# Editing a minibinder against a bacterial RNA pyrophosphohydrolase

The target is a bacterial RNA pyrophosphohydrolase: MTDETKSTLPYRPCVGVMLVNPHGLVFVGRRTDRQDTTEGRGDWWQMPQGGIDPGEAPDVAARRELYEETGVQSAELIGESRDWYHYDLPAELVGIAWKGRYCGQRQKWFVARFDGEESEIDLDGRPDHDAEFDAWQWVALETLPELIVPFKRDVYTRLVDEFAPLVQTLRS

The starting design is a 64-residue helical minibinder: MRNKELYERLKRRIEKFPPKAREYAEKMLELIMEKYGETGNEEFLFFAFEILRFIKEDFKNFFQ

Modelled complex:
Amino acid sequence: MTDETKSTLPYRPCVGVMLVNPHGLVFVGRRTDRQDTTEGRGDWWQMPQGGIDPGEAPDVAARRELYEETGVQSAELIGESRDWYHYDLPAELVGIAWKGRYCGQRQKWFVARFDGEESEIDLDGRPDHDAEFDAWQWVALETLPELIVPFKRDVYTRLVDEFAPLVQTLRS
Amino acid sequence: MRNKELYERLKRRIEKFPPKAREYAEKMLELIMEKYGETGNEEFLFFAFEILRFIKEDFKNFFQ
């Protein structure tokens, strides 16, 4: 296969944050953009994630996205994924989506220890940022693959495997 | 019509976009919702929302 076997386009760089409380439980938010469609069957629960701005370091982006989506500032980044996780666009969208600039997303993941009070968590959007989540919960690490939309299950399973040792060290 | 109601909700989200971003978002949304309706593949729906976020976040770079 030659240079046209897959897109020559870059992946859009993104970050994700596994926010963990002192009990070793993981933060997930319910996506506002999906909740209206079914009697809860279509709920998408996910960890905070978002794009890296031009020139922005991934760890800086991780803190910014965590704050923008959850209001959390009392957190310390304590771990980072070894590699980037990749998502390909459906083939029908390559060359069209994102103004034809990207063939998918690549995500660098961070583990953040939550050191604040739960009252700090505020899903209401910042003045210039629409709310990403309308509900949140702490869940066991092992349940994450079952909560995410099915096509992302493999990625979340790999994240669970990679970060389980670190999350175990956070239990109080 | 199952997809029509969702489509109209998504169109309302982009009404606040500046004209060129809104025009692009509407075309993308039409394509994505057509593919979602044809296949039932939730990847299209997920990416509809991700692309709308990208356009909103990167608007200044889209049209500056």

All structures and effects described here are computed by a model, not measured.

The binder sits mainly on its second and third helices. Helix 2 lies along the target's Glu92 to Lys99. Helix 3 sets phenylalanines against the target's Trp44, Pro90, Trp98 and Phe151, and forms salt bridges with its Arg31, Asp130 and Glu132. Each step edits the best design so far and is compared with it.

## Step 1: Glu43Val and Phe62Glu

The predicted effect is neutral, and neither edit is kept. In helix 3, Val43 still touches the target's Phe151 but loses Pro90, while Glu62 in helix 4 lets go of the target's Lys99. The binder shifts and its Phe59 meets Lys99 instead, which may offset the loss.

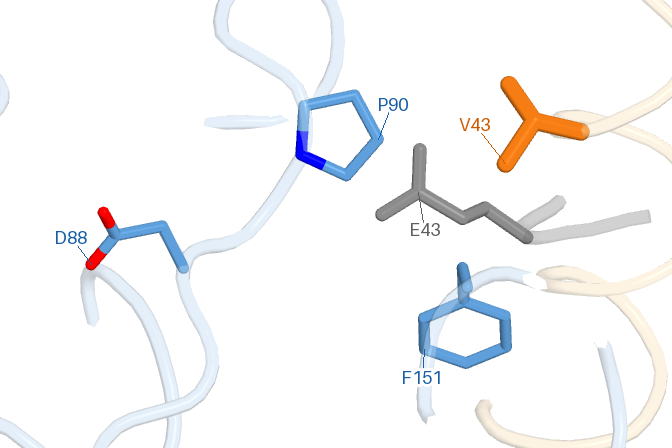
Glu43Val near the target's Asp88, Pro90 and Phe151, with the old side chain gray, the new one orange and target residues blue. In every panel, a dashed line is a polar contact in that particular model; the text goes by what most predictions agree on, which may be fewer bonds.

## Step 2: Tyr36Asp and Glu43Val

By the model, this design is less likely to bind, and it is dropped. Tyr36, in helix 2, has no steady target contact to lose. The edited binder cannot be placed with confidence, so contacts offer no explanation.

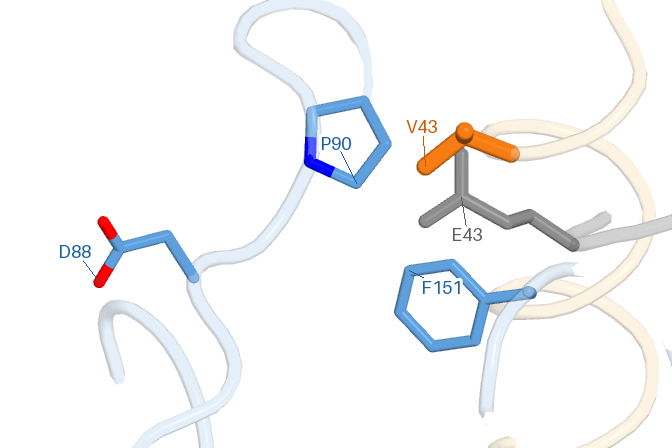
Glu43Val with the target's Asp88, Pro90 and Phe151.

## Step 3: Phe47Trp and Glu57Lys

The predicted effect is positive, and both helix 3 edits are carried forward. Phe47 rests on the target's Leu89, Pro90 and Trp98; the larger tryptophan ring also reaches Tyr87, Gln105 and Phe151. Glu57 sits near the target's like-charged Glu65 and Glu132, whereas lysine forms a salt bridge with Glu65, although it lies near the target's Arg64. Fuller packing, better charge matching or both could explain the gain.

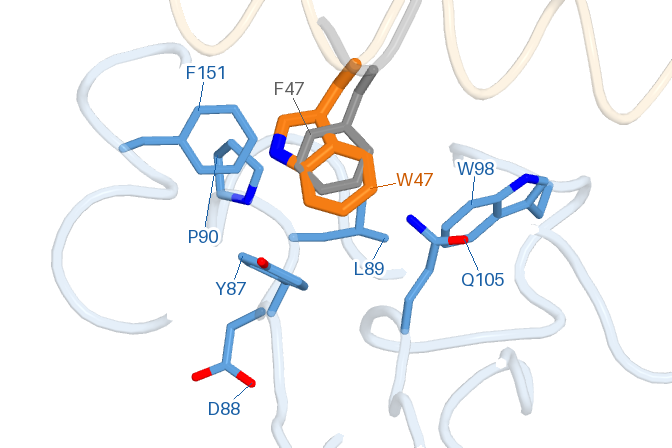
Phe47Trp among the target's Tyr87, Leu89, Pro90, Trp98 and Phe151.

## Step 4: Phe54Val

This design is far more likely to bind, by the model, and becomes the best design so far. Valine touches the same target residues as phenylalanine, Arg12 and Trp98, so its own contacts do not explain the gain. Elsewhere, the binder's Lys35 gains the target's Leu93 and Ile96, and its Trp47 gains Asp88, while its Tyr24 and Glu43 lose some contacts. Perhaps a smaller side chain lets helix 3 settle more comfortably.

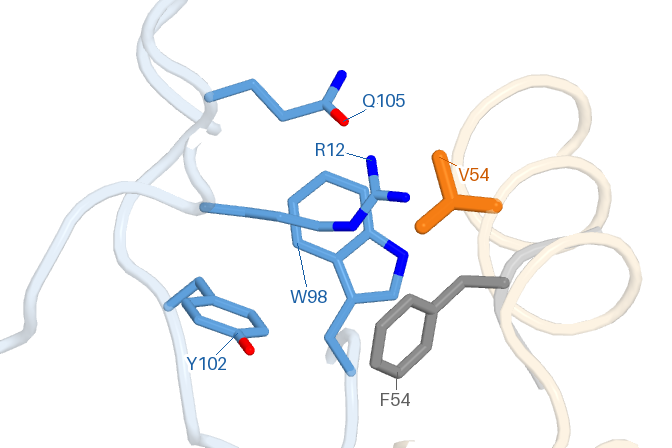
Phe54Val beside the target's Arg12 and Trp98.

## Step 5: Glu42Tyr and Glu50Asp

The model sees no real change, so neither edit stays. Position 42 makes no steady target contact before or after. Asp50, though shorter than glutamate, keeps the salt bridges to the target's Arg31 and Lys152 and the contact with Phe151, suggesting that either acid suits this basic site.

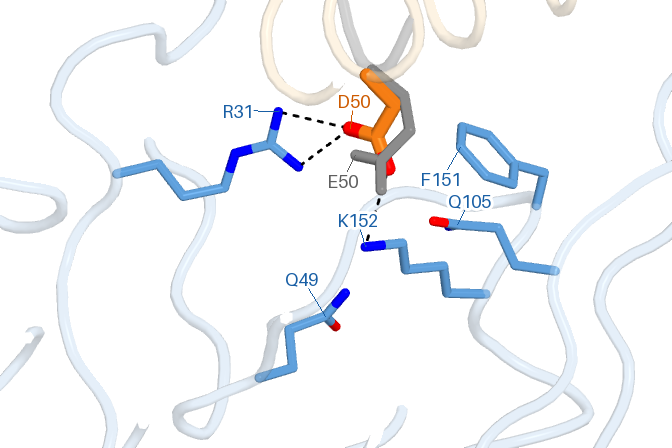
Glu50Asp with the target's Arg31, Phe151 and Lys152.

## Step 6: Tyr24Lys and Glu43Gln

The predicted effect is negative, and the pair is discarded. Tyr24, in helix 2, hydrogen-bonds to the target's backbone at Ile96 and Lys99 and leans against Lys99; the flexible lysine holds none of this. Position 43 only grazes the target either way. The lost tyrosine is the likelier cause, though it is not tested alone.

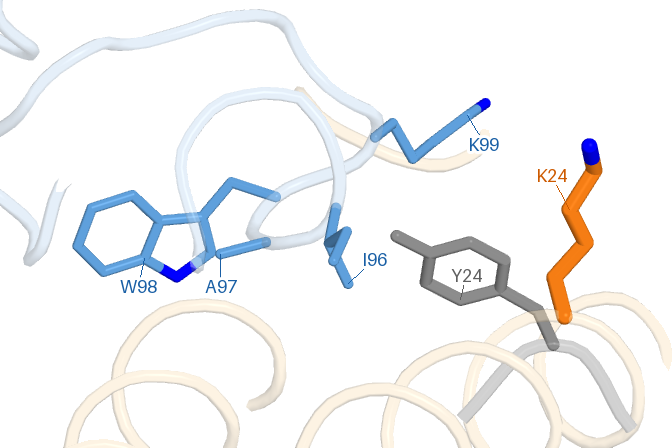
Tyr24Lys beside the target's Ile96 to Lys99.

## Step 7: Trp47Ala and Asn61Leu

These edits leave the binder less likely to bind, by the model, and are not kept. Trp47 spans the target's Asp88, Leu89, Pro90 and Phe151, but alanine reaches only Pro90. In helix 4, Leu61 keeps the backbone hydrogen bond to the target's Arg101 but loses asparagine's bond to Tyr102. Either loss could contribute.

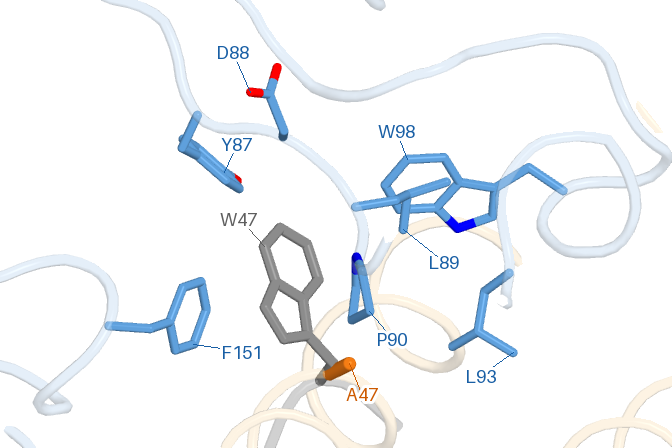
Trp47Ala with the target's Asp88, Leu89, Pro90 and Phe151.

## Step 8: Leu6Met and Phe46Leu

Together these have a positive predicted effect, giving a new best design so far. In helix 1, Leu6 only brushes the target's Arg34, while methionine rests against Gln35. Leu46 keeps phenylalanine's contacts with the target's Trp44, Val149 and Phe151 and adds Pro150, and the binder's Phe49 regains Trp44. Leucine may fit this nonpolar patch more snugly, but the credit cannot be divided.

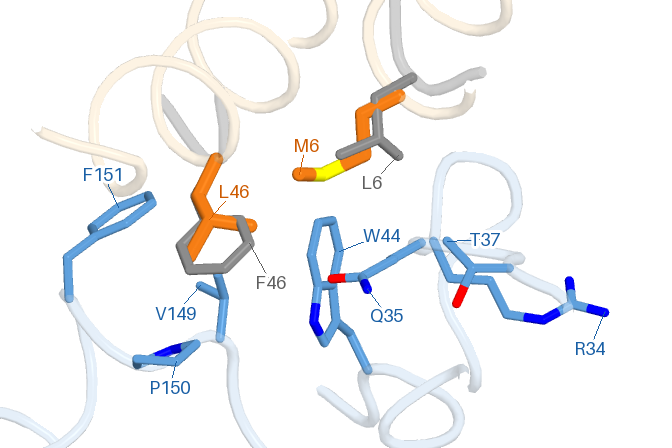
Phe46Leu and Leu6Met with the target's Gln35, Trp44, Val149, Pro150 and Phe151.

## Step 9: Phe62Ile

The predicted effect is negative, so phenylalanine stays. Its ring lies against the target's Trp98, Lys99, Arg101 and Tyr102. Isoleucine covers only Trp98 and Lys99, and the backbone hydrogen bond moves from Lys99 to Arg101. The binder's Asn61 also loses its bond to Tyr102. In this pose, a broad ring seems to cover the loop better than a branched chain.

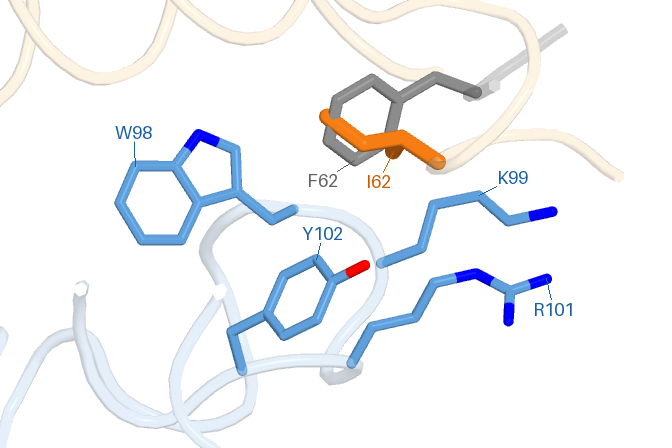
Phe62Ile against the target's Trp98, Lys99, Arg101 and Tyr102.

## Step 10: Ile55Leu and Phe62Ile

By the model, binding is less likely, and both edits are dropped. Ile55, in helix 3, sits against the target's Trp98, which leucine hardly reaches. Ile62 again covers less of the loop, and since it is unfavorable alone, the cost of Leu55 is unclear.

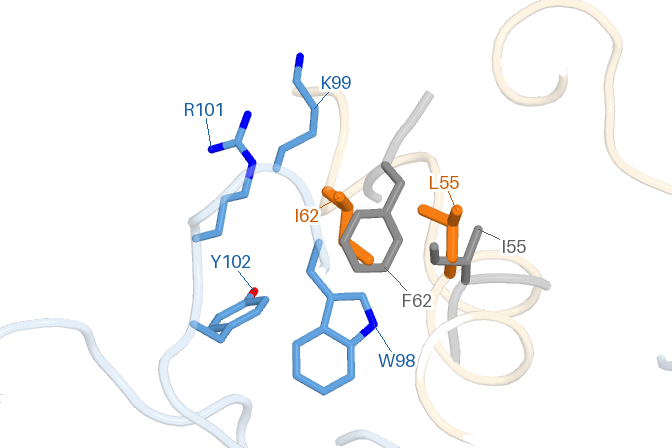
Phe62Ile and Ile55Leu near the target's Trp98, Lys99, Arg101 and Tyr102.

## Step 11: Arg53Asp and Phe62Ile

The predicted effect is strongly negative, and the pair is rejected. Arg53, in helix 3, forms a salt bridge with the target's Glu132 despite lying near its Arg31. Aspartate puts a like charge beside Glu132, and the binder's Lys57 loses its bridge to the target's Glu65. The drop exceeds that of Phe62Ile alone, suggesting that the charge reversal adds a cost.

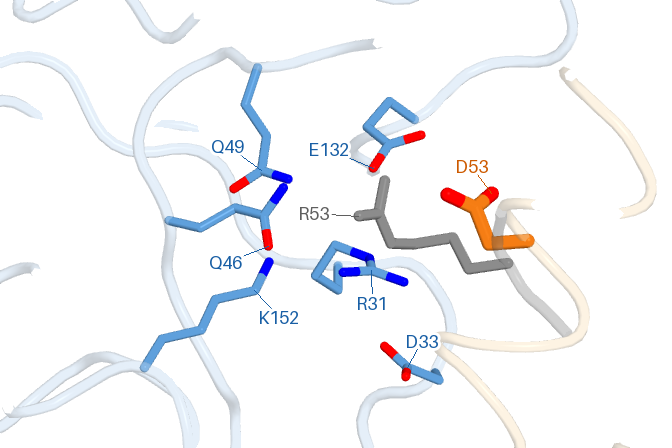
Arg53Asp with the target's Arg31 and Glu132.

## Step 12: Val54Thr

Threonine makes the design less likely to bind, by the model, so valine remains. It keeps contact with the target's Arg12 but replaces packing against Trp98 with a hydrogen bond. The binder's Ile51 also loses its contact with the target's Leu89 and its backbone bond to Trp98. Since valine and threonine are similar in size, the site appears to prefer a side chain that is nonpolar as well as compact.

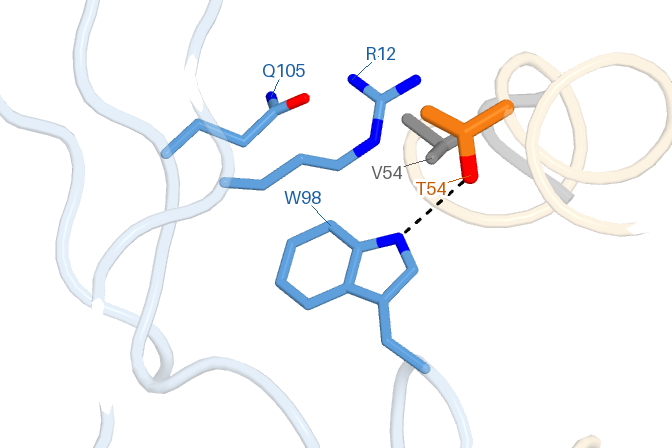
Val54Thr beside the target's Arg12 and Trp98.

## Step 13: Arg2Asn and Arg13Lys

The prediction hardly moves, and neither helix 1 edit is kept. Asn2 gives up a faint contact with the target's Arg41. Lys13 retains arginine's positive charge and its contact with the target's Asp33.

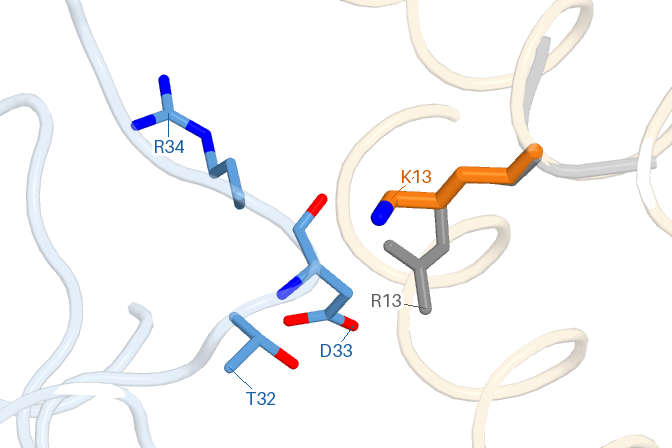
Arg13Lys near the target's Thr32, Asp33 and Arg34.

## Step 14: Arg2Asn

Alone, this edit has a neutral predicted effect and is set aside. The glancing contact with the target's Arg41 again disappears, so it probably contributes little.

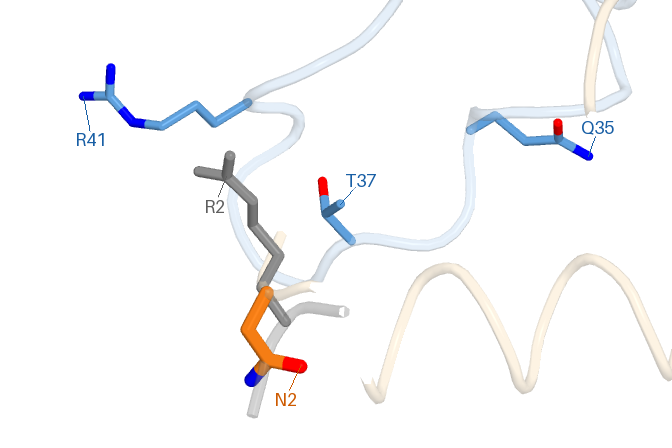
Arg2Asn near the target's Gln35, Thr37 and Arg41.

## Step 15: Arg2Asn and Arg53Asp

The model rates this design less likely to bind, and it is dropped. Arg2Asn is neutral alone, which points to Arg53Asp. Here aspartate forms a salt bridge with the target's Arg31, but that apparently does not make up for losing arginine's bridge and packing with Glu132.

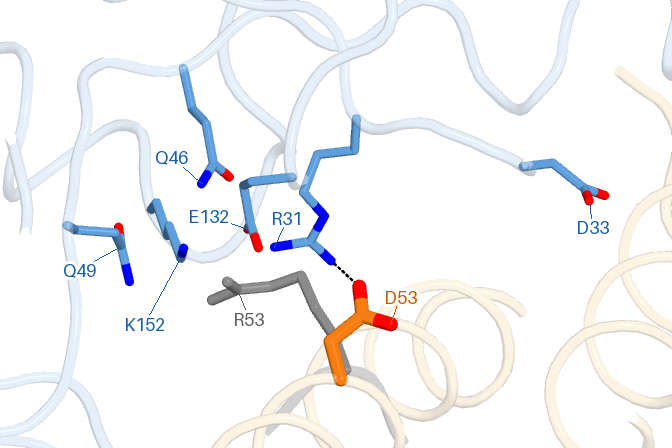
Arg53Asp with the target's Arg31, Asp33 and Glu132.

## Step 16: Arg2Asn and Asn61Tyr

The predicted likelihood of binding is about the same, and the edits are not retained. Tyr61 keeps the backbone bond to the target's Arg101 and trades the hydrogen bond with Tyr102 for packing against both residues. The binder's Phe62 meanwhile loses Tyr102, so gains and losses may cancel.

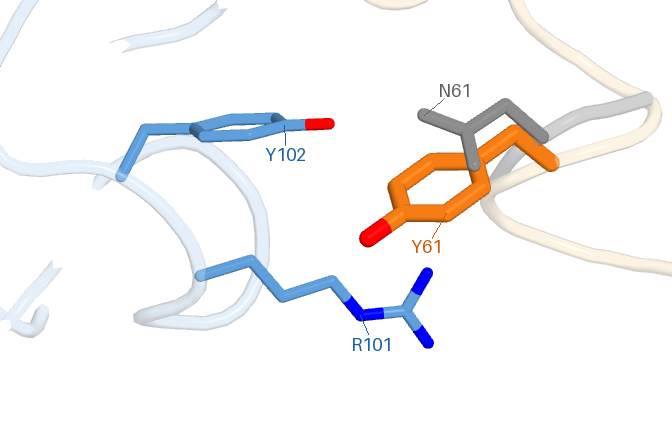
Asn61Tyr beside the target's Arg101 and Tyr102.

## Step 17: Lys35Met

The predicted effect is negative, and lysine stays. In helix 2, Lys35 lies along the target's Glu92, Leu93 and Ile96. Methionine loses Ile96, and the binder's Met28 loses the target's Ala97. Lysine's carbon chain already offers nonpolar contact, and its charge may suit the nearby Glu92, although no salt bridge appears.

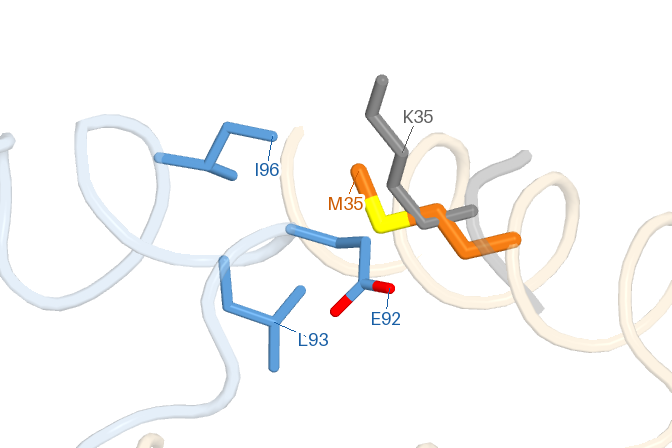
Lys35Met with the target's Glu92, Leu93 and Ile96.

## Step 18: Arg13Lys and Phe62Ile

This pair is less likely to bind, by the model, and is discarded. Lys13 still touches the target's Asp33, while Ile62 again gives up packing against its Arg101 and Tyr102. Steps 9 and 13 make Phe62Ile the probable cause.

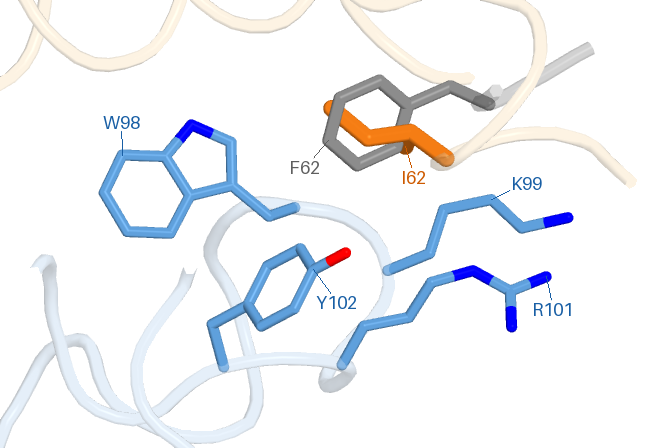
Phe62Ile with the target's Trp98, Lys99, Arg101 and Tyr102.

## What this target wants from a binder

The best design overall comes from step 8 and carries Leu6Met, Phe46Leu, Phe47Trp, Phe54Val and Glu57Lys: MRNKEMYERLKRRIEKFPPKAREYAEKMLELIMEKYGETGNEEFLLWAFEILRVIKKDFKNFFQ

By the model, it is far more likely to bind than the starting design, and its interface is predicted with confidence.

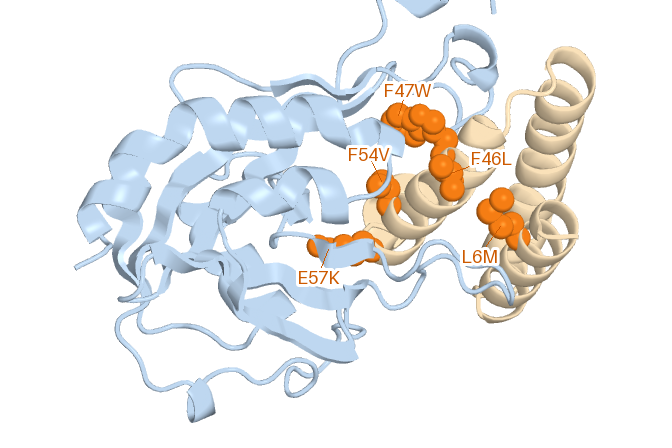
The final complex, with the target pale blue, the binder pale orange and side chains that differ from the start as orange spheres.

The predictions favor nonpolar side chains sized to each site along helix 3. The clearest case is a compact valine at binder position 54, against the target's Arg12 and Trp98. Tryptophan at 47, over the target's Leu89, Pro90 and Phe151, and leucine at 46, beside its Trp44, also look favorable, though each arrives with a second edit. Around the target's Glu92 to Tyr102, the model favors keeping the binder's Lys35 and Phe62, and probably Tyr24 with its hydrogen bonds.

The favored charges complement the target: an acid at binder position 50 for Arg31 and Lys152, arginine at 53 for Glu132, and probably lysine at 57 for Glu65 and Glu69. Binder positions 2, 13 and 42 tolerate the substitutions tried. The predictions argue against a bulky or polar residue at 54, aspartate at 53, methionine at 35 and isoleucine at 62, and, less certainly, against stripping the rings from 24 and 47.